Editing a nanobody against ribosomal silencing factor RsfS

The target is RsfS from Aeromonadales, possibly one domain of it: MIINTTNEFDTTAKLQEAAIRSLESSKALDIIAIDVKEHSSITDTMLICTGTSNRHVCAIADRLVDYLAKHGIHGVEVDGTAEGKWVLADLGNVMVHIMQDEARQRYQLENLYRCMAAGIDEQ

The starting nanobody (VHH) is: QVQLVETGGGLVQPGGSLRLSCTASGFRFRSLFETWYRQAPGKQRELVAVIERESGRANYTDSVRGRFTISRDNTKNMVYLQMNSLKPEDTAVYYCNVLISDSWGQGTQVTVSS

A model of the two together, with the target as the first chain:
Amino acid sequence: MIINTTNEFDTTAKLQEAAIRSLESSKALDIIAIDVKEHSSITDTMLICTGTSNRHVCAIADRLVDYLAKHGIHGVEVDGTAEGKWVLADLGNVMVHIMQDEARQRYQLENLYRCMAAGIDEQ
Amino acid sequence: QVQLVETGGGLVQPGGSLRLSCTASGFRFRSLFETWYRQAPGKQRELVAVIERESGRANYTDSVRGRFTISRDNTKNMVYLQMNSLKPEDTAVYYCNVLISDSWGQGTQVTVSS
């Protein structure tokens, strides 16, 4: 039995697709997915997307939580900065980073996660 | 609110070593990664090293692989960067981050003079 269970979202692939649908419906920009299953003990997929303002970033996160709750996935934790420049939604097997463009460029999370996905032999 | 303090920087000759420390407080739940970044004058901040909090798995940018080691002390919530075989190209302000915060400390200056 999956902790955030529904029959519809019982795999990482299905959960990832559901999350992407919610992000798209909230007009999140530049959505990417990075598979880290073989290189992370915490999650299987990192989703990264961009919101255009602190309010948009927070709204994307709120809508994602609400969408998943309507489909039987409860207890999604959301962490963020006080100014809404970067919010993390922890879906378990999928982690969603919702960031304003400035924060996304500053932290280079895509590079970090691609490095982790490629493993220790990064040459 | 997250508070980050980097220490351990200094002036060192090429080939020397330094150990940087990061104390972090005020962060909340399940952070995934702890990182070191650096920023040289006139350049963008770049990723140096990353460690996964739970497993301790680490990775590095190519320019420091084999010379730098990131580590953490789970009981103290401290992150370290052991820097060996330092080169003038390593001169920068070094910053740590816990990747659930857009907060930065002042950084710690590392200068490798040739």

All structures and outcomes here are computed, not measured. Numbering runs sequentially along each chain rather than following an antibody scheme. Target residues are labelled as such, and all others belong to the binder.

The site has a hydrophobic center, including target I42, M46, W86, M95, L112 and Y113, which L32 and F33 of CDR1 and L99 of CDR3 initially cover. Around it, CDR1 meets the acidic target D79 and D90, CDR2 lies along the target loop from H39 to I42, and CDR3 joins framework Y37 and W104 around target Y107. Each trial edits the best design so far, called the reference.

1. The first trial combines L32I in CDR1, V50T and S55T in CDR2, and S101F in CDR3. L32 rests on target I42, M46 and M95, and V50 on target L112 and M116. S55 grazes target S41, and the S101 backbone hydrogen-bonds to target Y107. The predicted verdict is an equivalent binder, so the reference stays. The pose shifts: I32 meets target S40, F101 meets target D79, and T50 keeps its partners. Contacts seem to be exchanged without net gain.

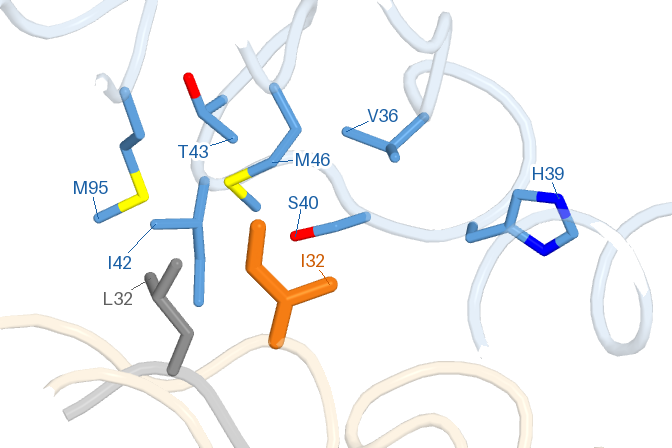
L32I is shown with the old side chain in gray, the new one in orange, and target residues including S40, I42, M46 and M95 in blue. In every panel, a dashed line is a polar contact in that particular model; the text follows the consensus of the predictions, so the two can differ.

2. Next come R28L, E54Y, N59S and D102L, spanning all three CDRs. R28 and D102 form salt bridges with target D79 and R106, while E54 touches target I42 and N59 target C115. The computed outcome is flat for binding, and none is kept. L28 and Y54 find no stable partner, S59 makes only glancing contact, and L102 lies against target K85 and Y107. Neither salt bridge appears essential, although the edits could offset one another.

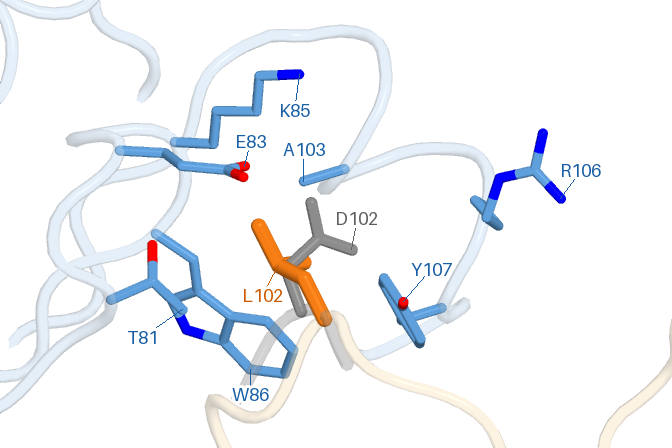
D102L is shown with target K85, W86, R106 and Y107.

3. L99F enlarges a CDR3 leucine that sits against target W86, Y107, L109 and L112. The modeled complex suggests unchanged binding, and leucine stays. F99 contacts target H97 and L109, while D102 loses its salt bridge and hydrogen bond. The patch apparently accepts another hydrophobic side chain without rewarding extra bulk.

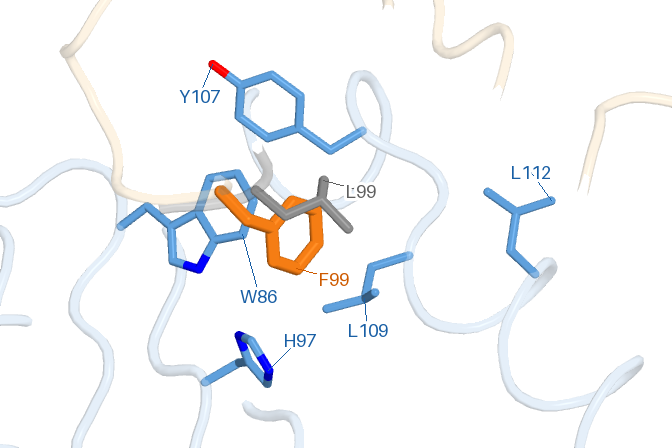
L99F is shown with target W86, H97, Y107, L109 and L112.

4. R30K alters the CDR1 arginine paired with target D90. With this edit, the target is expected to be held about equally tightly, so the reference stands. K30 forms a salt bridge with target E77 instead, and R28 loses its bridge to target D79. This acidic edge seems to offer a flexible cation alternative partners of similar value.

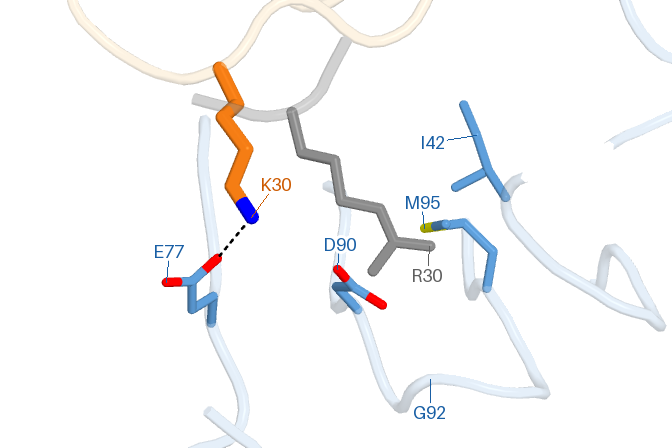
R30K is shown with target E77, D90 and M95.

5. L32G removes the side chain lying on target I42, M46 and M95. The variant is predicted to be an equivalent binder and is set aside. G32 only brushes target I42, and F33 loses contact with target L112. Removing hydrophobic packing usually has a cost, and the contacts do not explain its absence here.

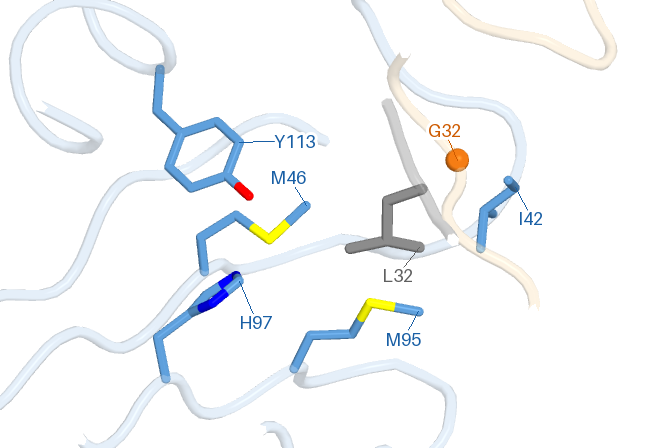
L32G is shown with target I42, M46 and M95.

6. This trial joins R28T, R30S and F33Y in CDR1 with I100P in CDR3. The arginines pair with target D79 and D90, F33 contacts target M46, L112, Y113 and M116, and I100 skims target W86 and L88. The computed outcome is positive for binding, and all four edits enter the reference. T28 and S30 hydrogen-bond to target D79, Y33 hydrogen-bonds to target Y113, and P100 settles on target W86. L32 also gains target L88, while D102 trades its bonds to target R106 and Y107 for the backbone of target A82 and E83. Short polar side chains and a stiffer CDR3 may fit more closely, but no single edit can be credited.

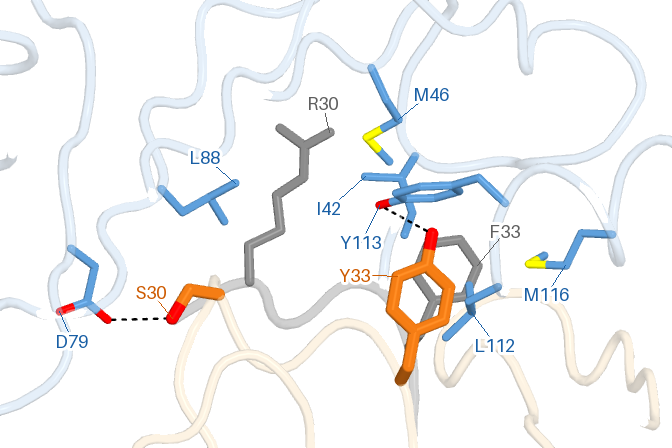
F33Y and R30S are shown with target D79, L88, L112, Y113 and M116.

7. S101L replaces a CDR3 serine now in light contact with target T81, W86 and Y107. The modeled complex suggests looser binding, so serine stays. L101 merely grazes target Y107, T28 loses its hydrogen bond, and Y33 parts from target L112 and M116. Leucine may disturb the fit while burying little of itself.

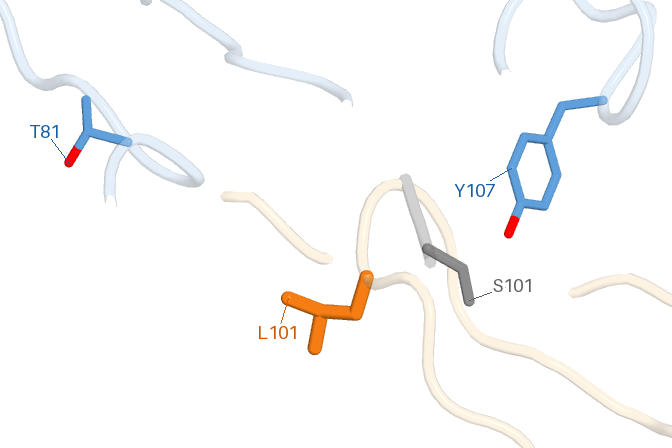
S101L is shown with target T81 and Y107.

8. P100A changes the proline resting on target W86. Should it be adopted, the target is expected to be held more weakly, so proline is retained. A100 still touches target W86, but D102 loses contact with target T81 and its bond to the target A82 backbone. Proline restricts backbone rotation, and its value probably lies partly in shaping CDR3.

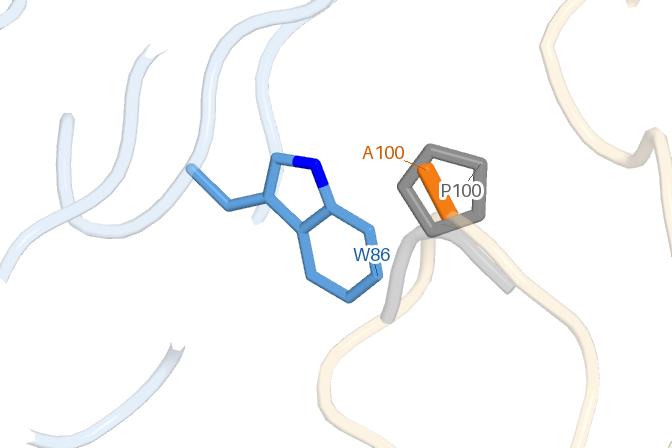
P100A is shown with target W86.

9. L99N puts an amide where leucine contacts target W86 and Y107. The predicted verdict is an impaired binder, and the edit is dropped. N99 touches target L112 instead, and D102 loses both bonds to the target backbone. Since phenylalanine was tolerated earlier, this aromatic patch likely prefers a hydrophobic partner.

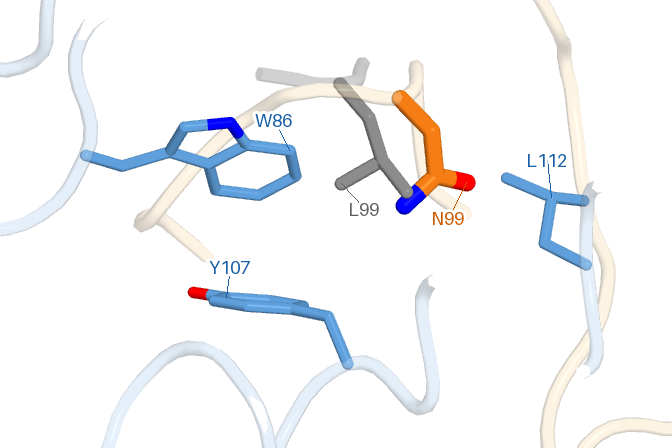
L99N is shown with target W86, Y107 and L112.

10. P100Y, S101Y, D102L and S103F rewrite a stretch of CDR3. P100 rests on target W86, D102 engages target T81 through E83, and both serines brush target Y107. The computed outcome is strongly negative for binding, and the reference stays. The variant cannot be placed reliably, so its contacts are unknown. Added bulk and the loss of proline may distort the loop, but their effects cannot be separated.

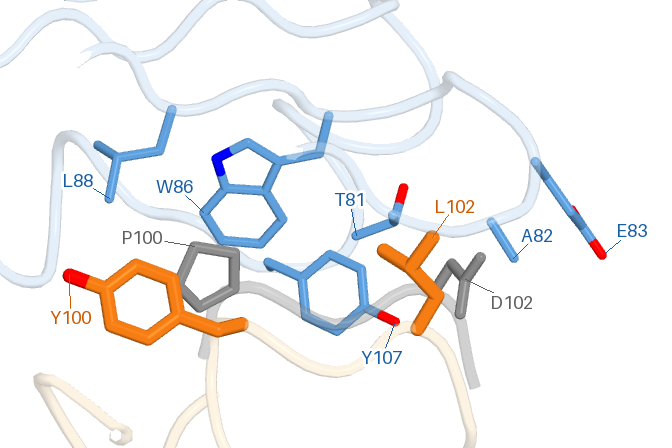
D102L and P100Y are laid onto the earlier design's pose beside target T81, A82, E83 and W86.

11. L32S shortens the CDR1 leucine, which now contacts target I42, L88 and M95. The modeled complex suggests looser binding, and leucine is kept. S32 makes no lasting contact, and F29 leaves target E77. Glycine was tolerated here in the starting design, so this packing may have become more important after the edits of trial 6.

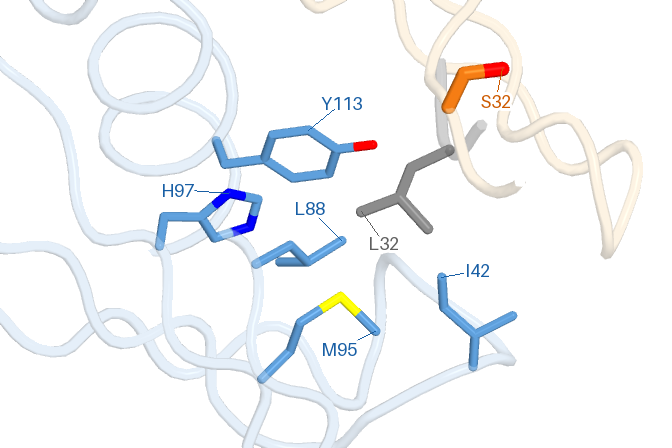
L32S is shown with target I42, L88 and M95.

12. L32E puts a charge in place of that same leucine on target I42, L88 and M95. The target is expected to be held more weakly, so the reference stands. E32 turns to hydrogen-bond with target S40 and the target S41 backbone, while E52 loses its bond to target S40 and T28 its bond to target D79. The two glutamates may compete for one polar site.

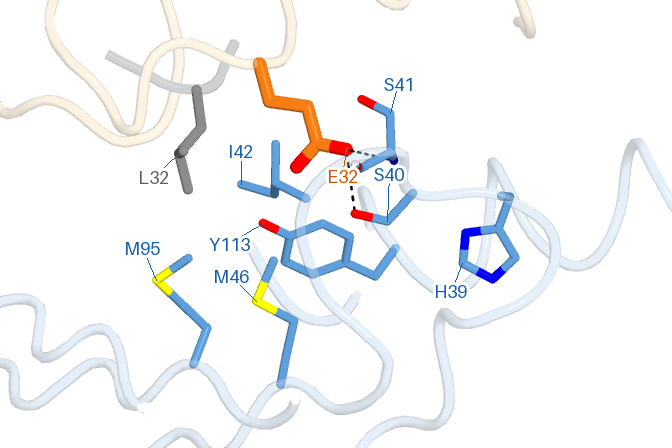
L32E is shown with target S40, S41, I42 and M95.

13. G56D adds an acidic side chain at a CDR2 position with no stable target contact. The predicted verdict is an improved binder, which becomes the reference. D56 has no stable partner either. Y33 exchanges target L112 and M116 for target L109, the framework L47 backbone bonds to target Q108, and T28 loses its bond to target D79. An indirect effect on loop shape is plausible, though the contacts do not establish it.

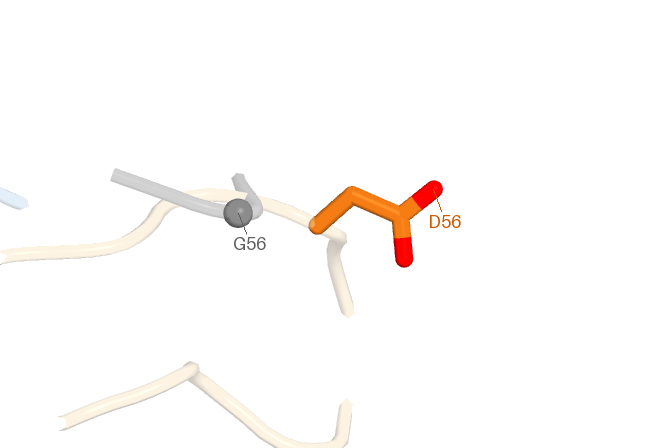
G56D is shown with no target residue close enough to draw.

14. Y33T removes the CDR1 ring lying against target I42, L109 and Y113. The computed outcome is strongly negative for binding, so tyrosine stays. T33 scarcely reaches target I42 and Y113. Threonine is probably too small for a hydrophobic space that phenylalanine and tyrosine can both occupy, and new contacts elsewhere do not compensate.

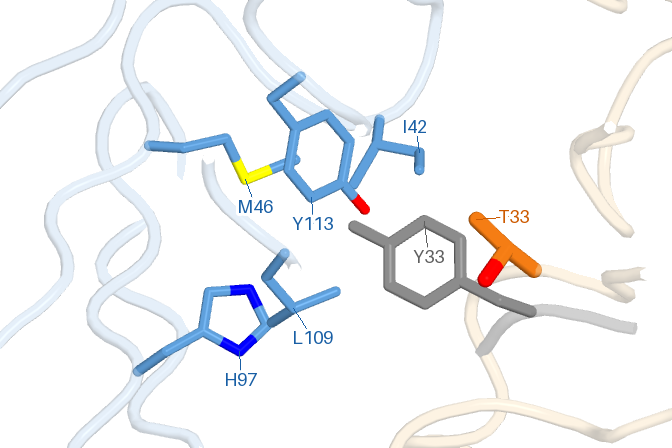
Y33T is shown with target I42, L109 and Y113.

15. S30A, R57S, L99K and D102E are tried together. S30 hydrogen-bonds to target D79, R57 engages target E38 and H39, L99 contacts target W86 and Y107, and D102 bonds to target T81 and A82. Modeling suggests much looser binding, and none is kept. No dependable pose emerges. A charge at position 99 may be costly, as the asparagine result suggests, but three hydrogen-bonding residues change too.

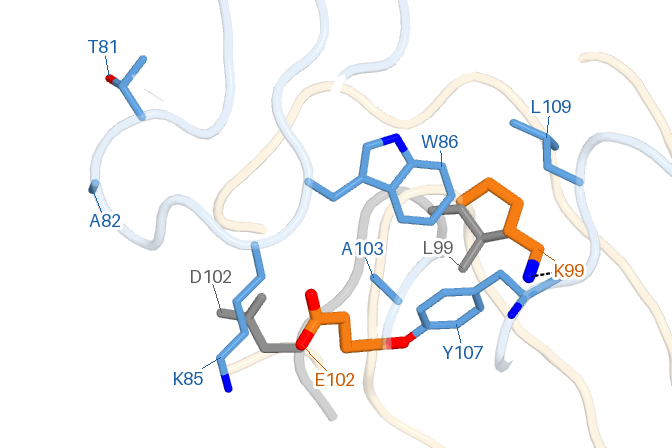
D102E and L99K are shown with target T81, A82, W86 and Y107.

16. E34L replaces a CDR1 glutamate that has no steady partner on the target. With this edit, the target is expected to be held far more tightly, and the variant becomes the reference. L34 also makes no steady contact. E52 gains packing against target S41, and D102 approaches the like-charged target E83, which hardly explains so large a gain. Leucine may instead stabilize the nanobody beside Y33.

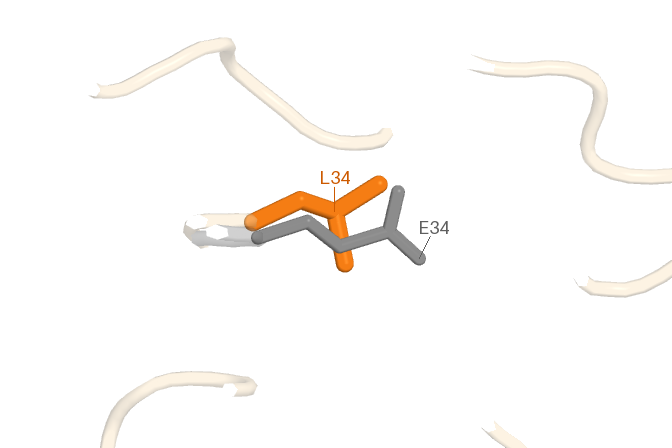
E34L is shown with no target residue near enough to draw.

17. This trial combines R57T, N97G, L99Q and D102E. R57 engages target E38 and H39, N97 grazes target Y107, L99 rests on target W86 and Y107, and D102 bonds to target T81 through E83. The predicted verdict is an impaired binder, so the reference stays. Q99 keeps both aromatic partners, but T57 and E102 make only faint contacts and G97 no steady one. Lost hydrogen bonds and greater polarity at position 99 may both contribute.

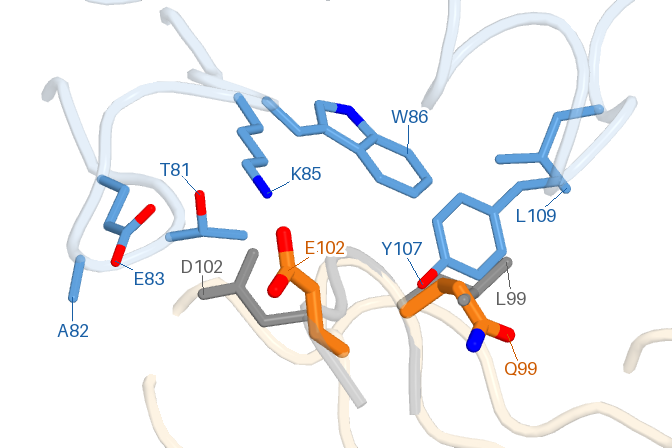
D102E and L99Q are shown with target T81, E83, W86 and Y107.

18. S30Y, E52Y, R57N and D102K alter polar contacts in all three CDRs. S30 bonds to target D79, E52 to target S40 and S41, R57 to target E38, and D102 to target T81 through E83. The computed outcome is strongly negative for binding, and the edits are dropped. The pose is too uncertain to interpret. Disrupting several hydrogen-bond sites at once is a likely cause, with no single edit isolated.

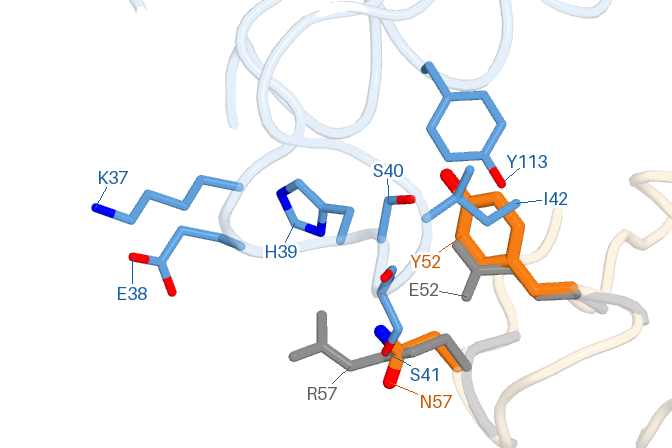
E52Y and R57N are laid onto the earlier design's pose beside target E38, H39, S40 and S41.

The best design comes from trial 16 and carries R28T, R30S, F33Y, E34L, G56D and I100P. It is predicted to bind far better than the start, with a confidently modeled interface.

Its sequence is: QVQLVETGGGLVQPGGSLRLSCTASGFTFSSLYLTWYRQAPGKQRELVAVIERESDRANYTDSVRGRFTISRDNTKNMVYLQMNSLKPEDTAVYYCNVLPSDSWGQGTQVTVSS

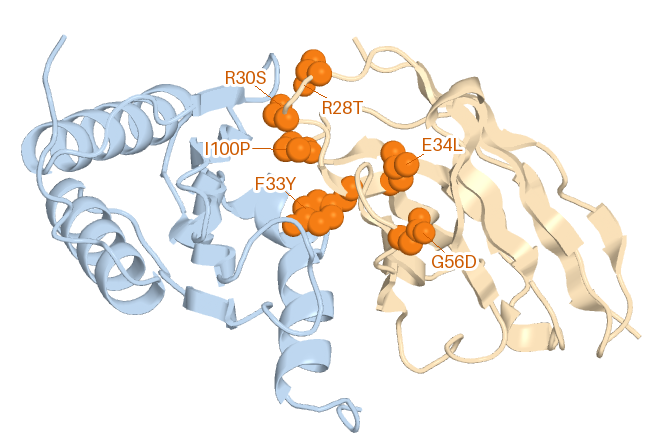
The whole final complex shows the target in pale blue, the binder in pale orange, and the side chains that differ from the start as orange spheres.

Against RsfS, the predictions favor hydrophobic packing bordered by hydrogen bonds. Single edits give the clearest support to an aromatic residue at binder position 33 against target I42, L109 and Y113, a hydrophobic residue at 99 beside target W86 and Y107, and proline at 100. In this setting they also favor leucine at 32 over target L88 and M95, and serine over leucine at 101. L34 and D56 are favored without steady target contact, so positions next to the interface deserve attention too.

At the border, the favored design places S30 on target D79, E52 and R57 along target E38 through I42, and D102 on target T81 through E83, although the evidence for these comes from contacts and combined edits. Framework Y37 and W104 flank target Y107 but remain untested. The predictions argue against shrinking position 33, making 32 or 99 polar, crowding CDR3 with several bulky residues, or replacing the border's hydrogen-bonding residues all at once.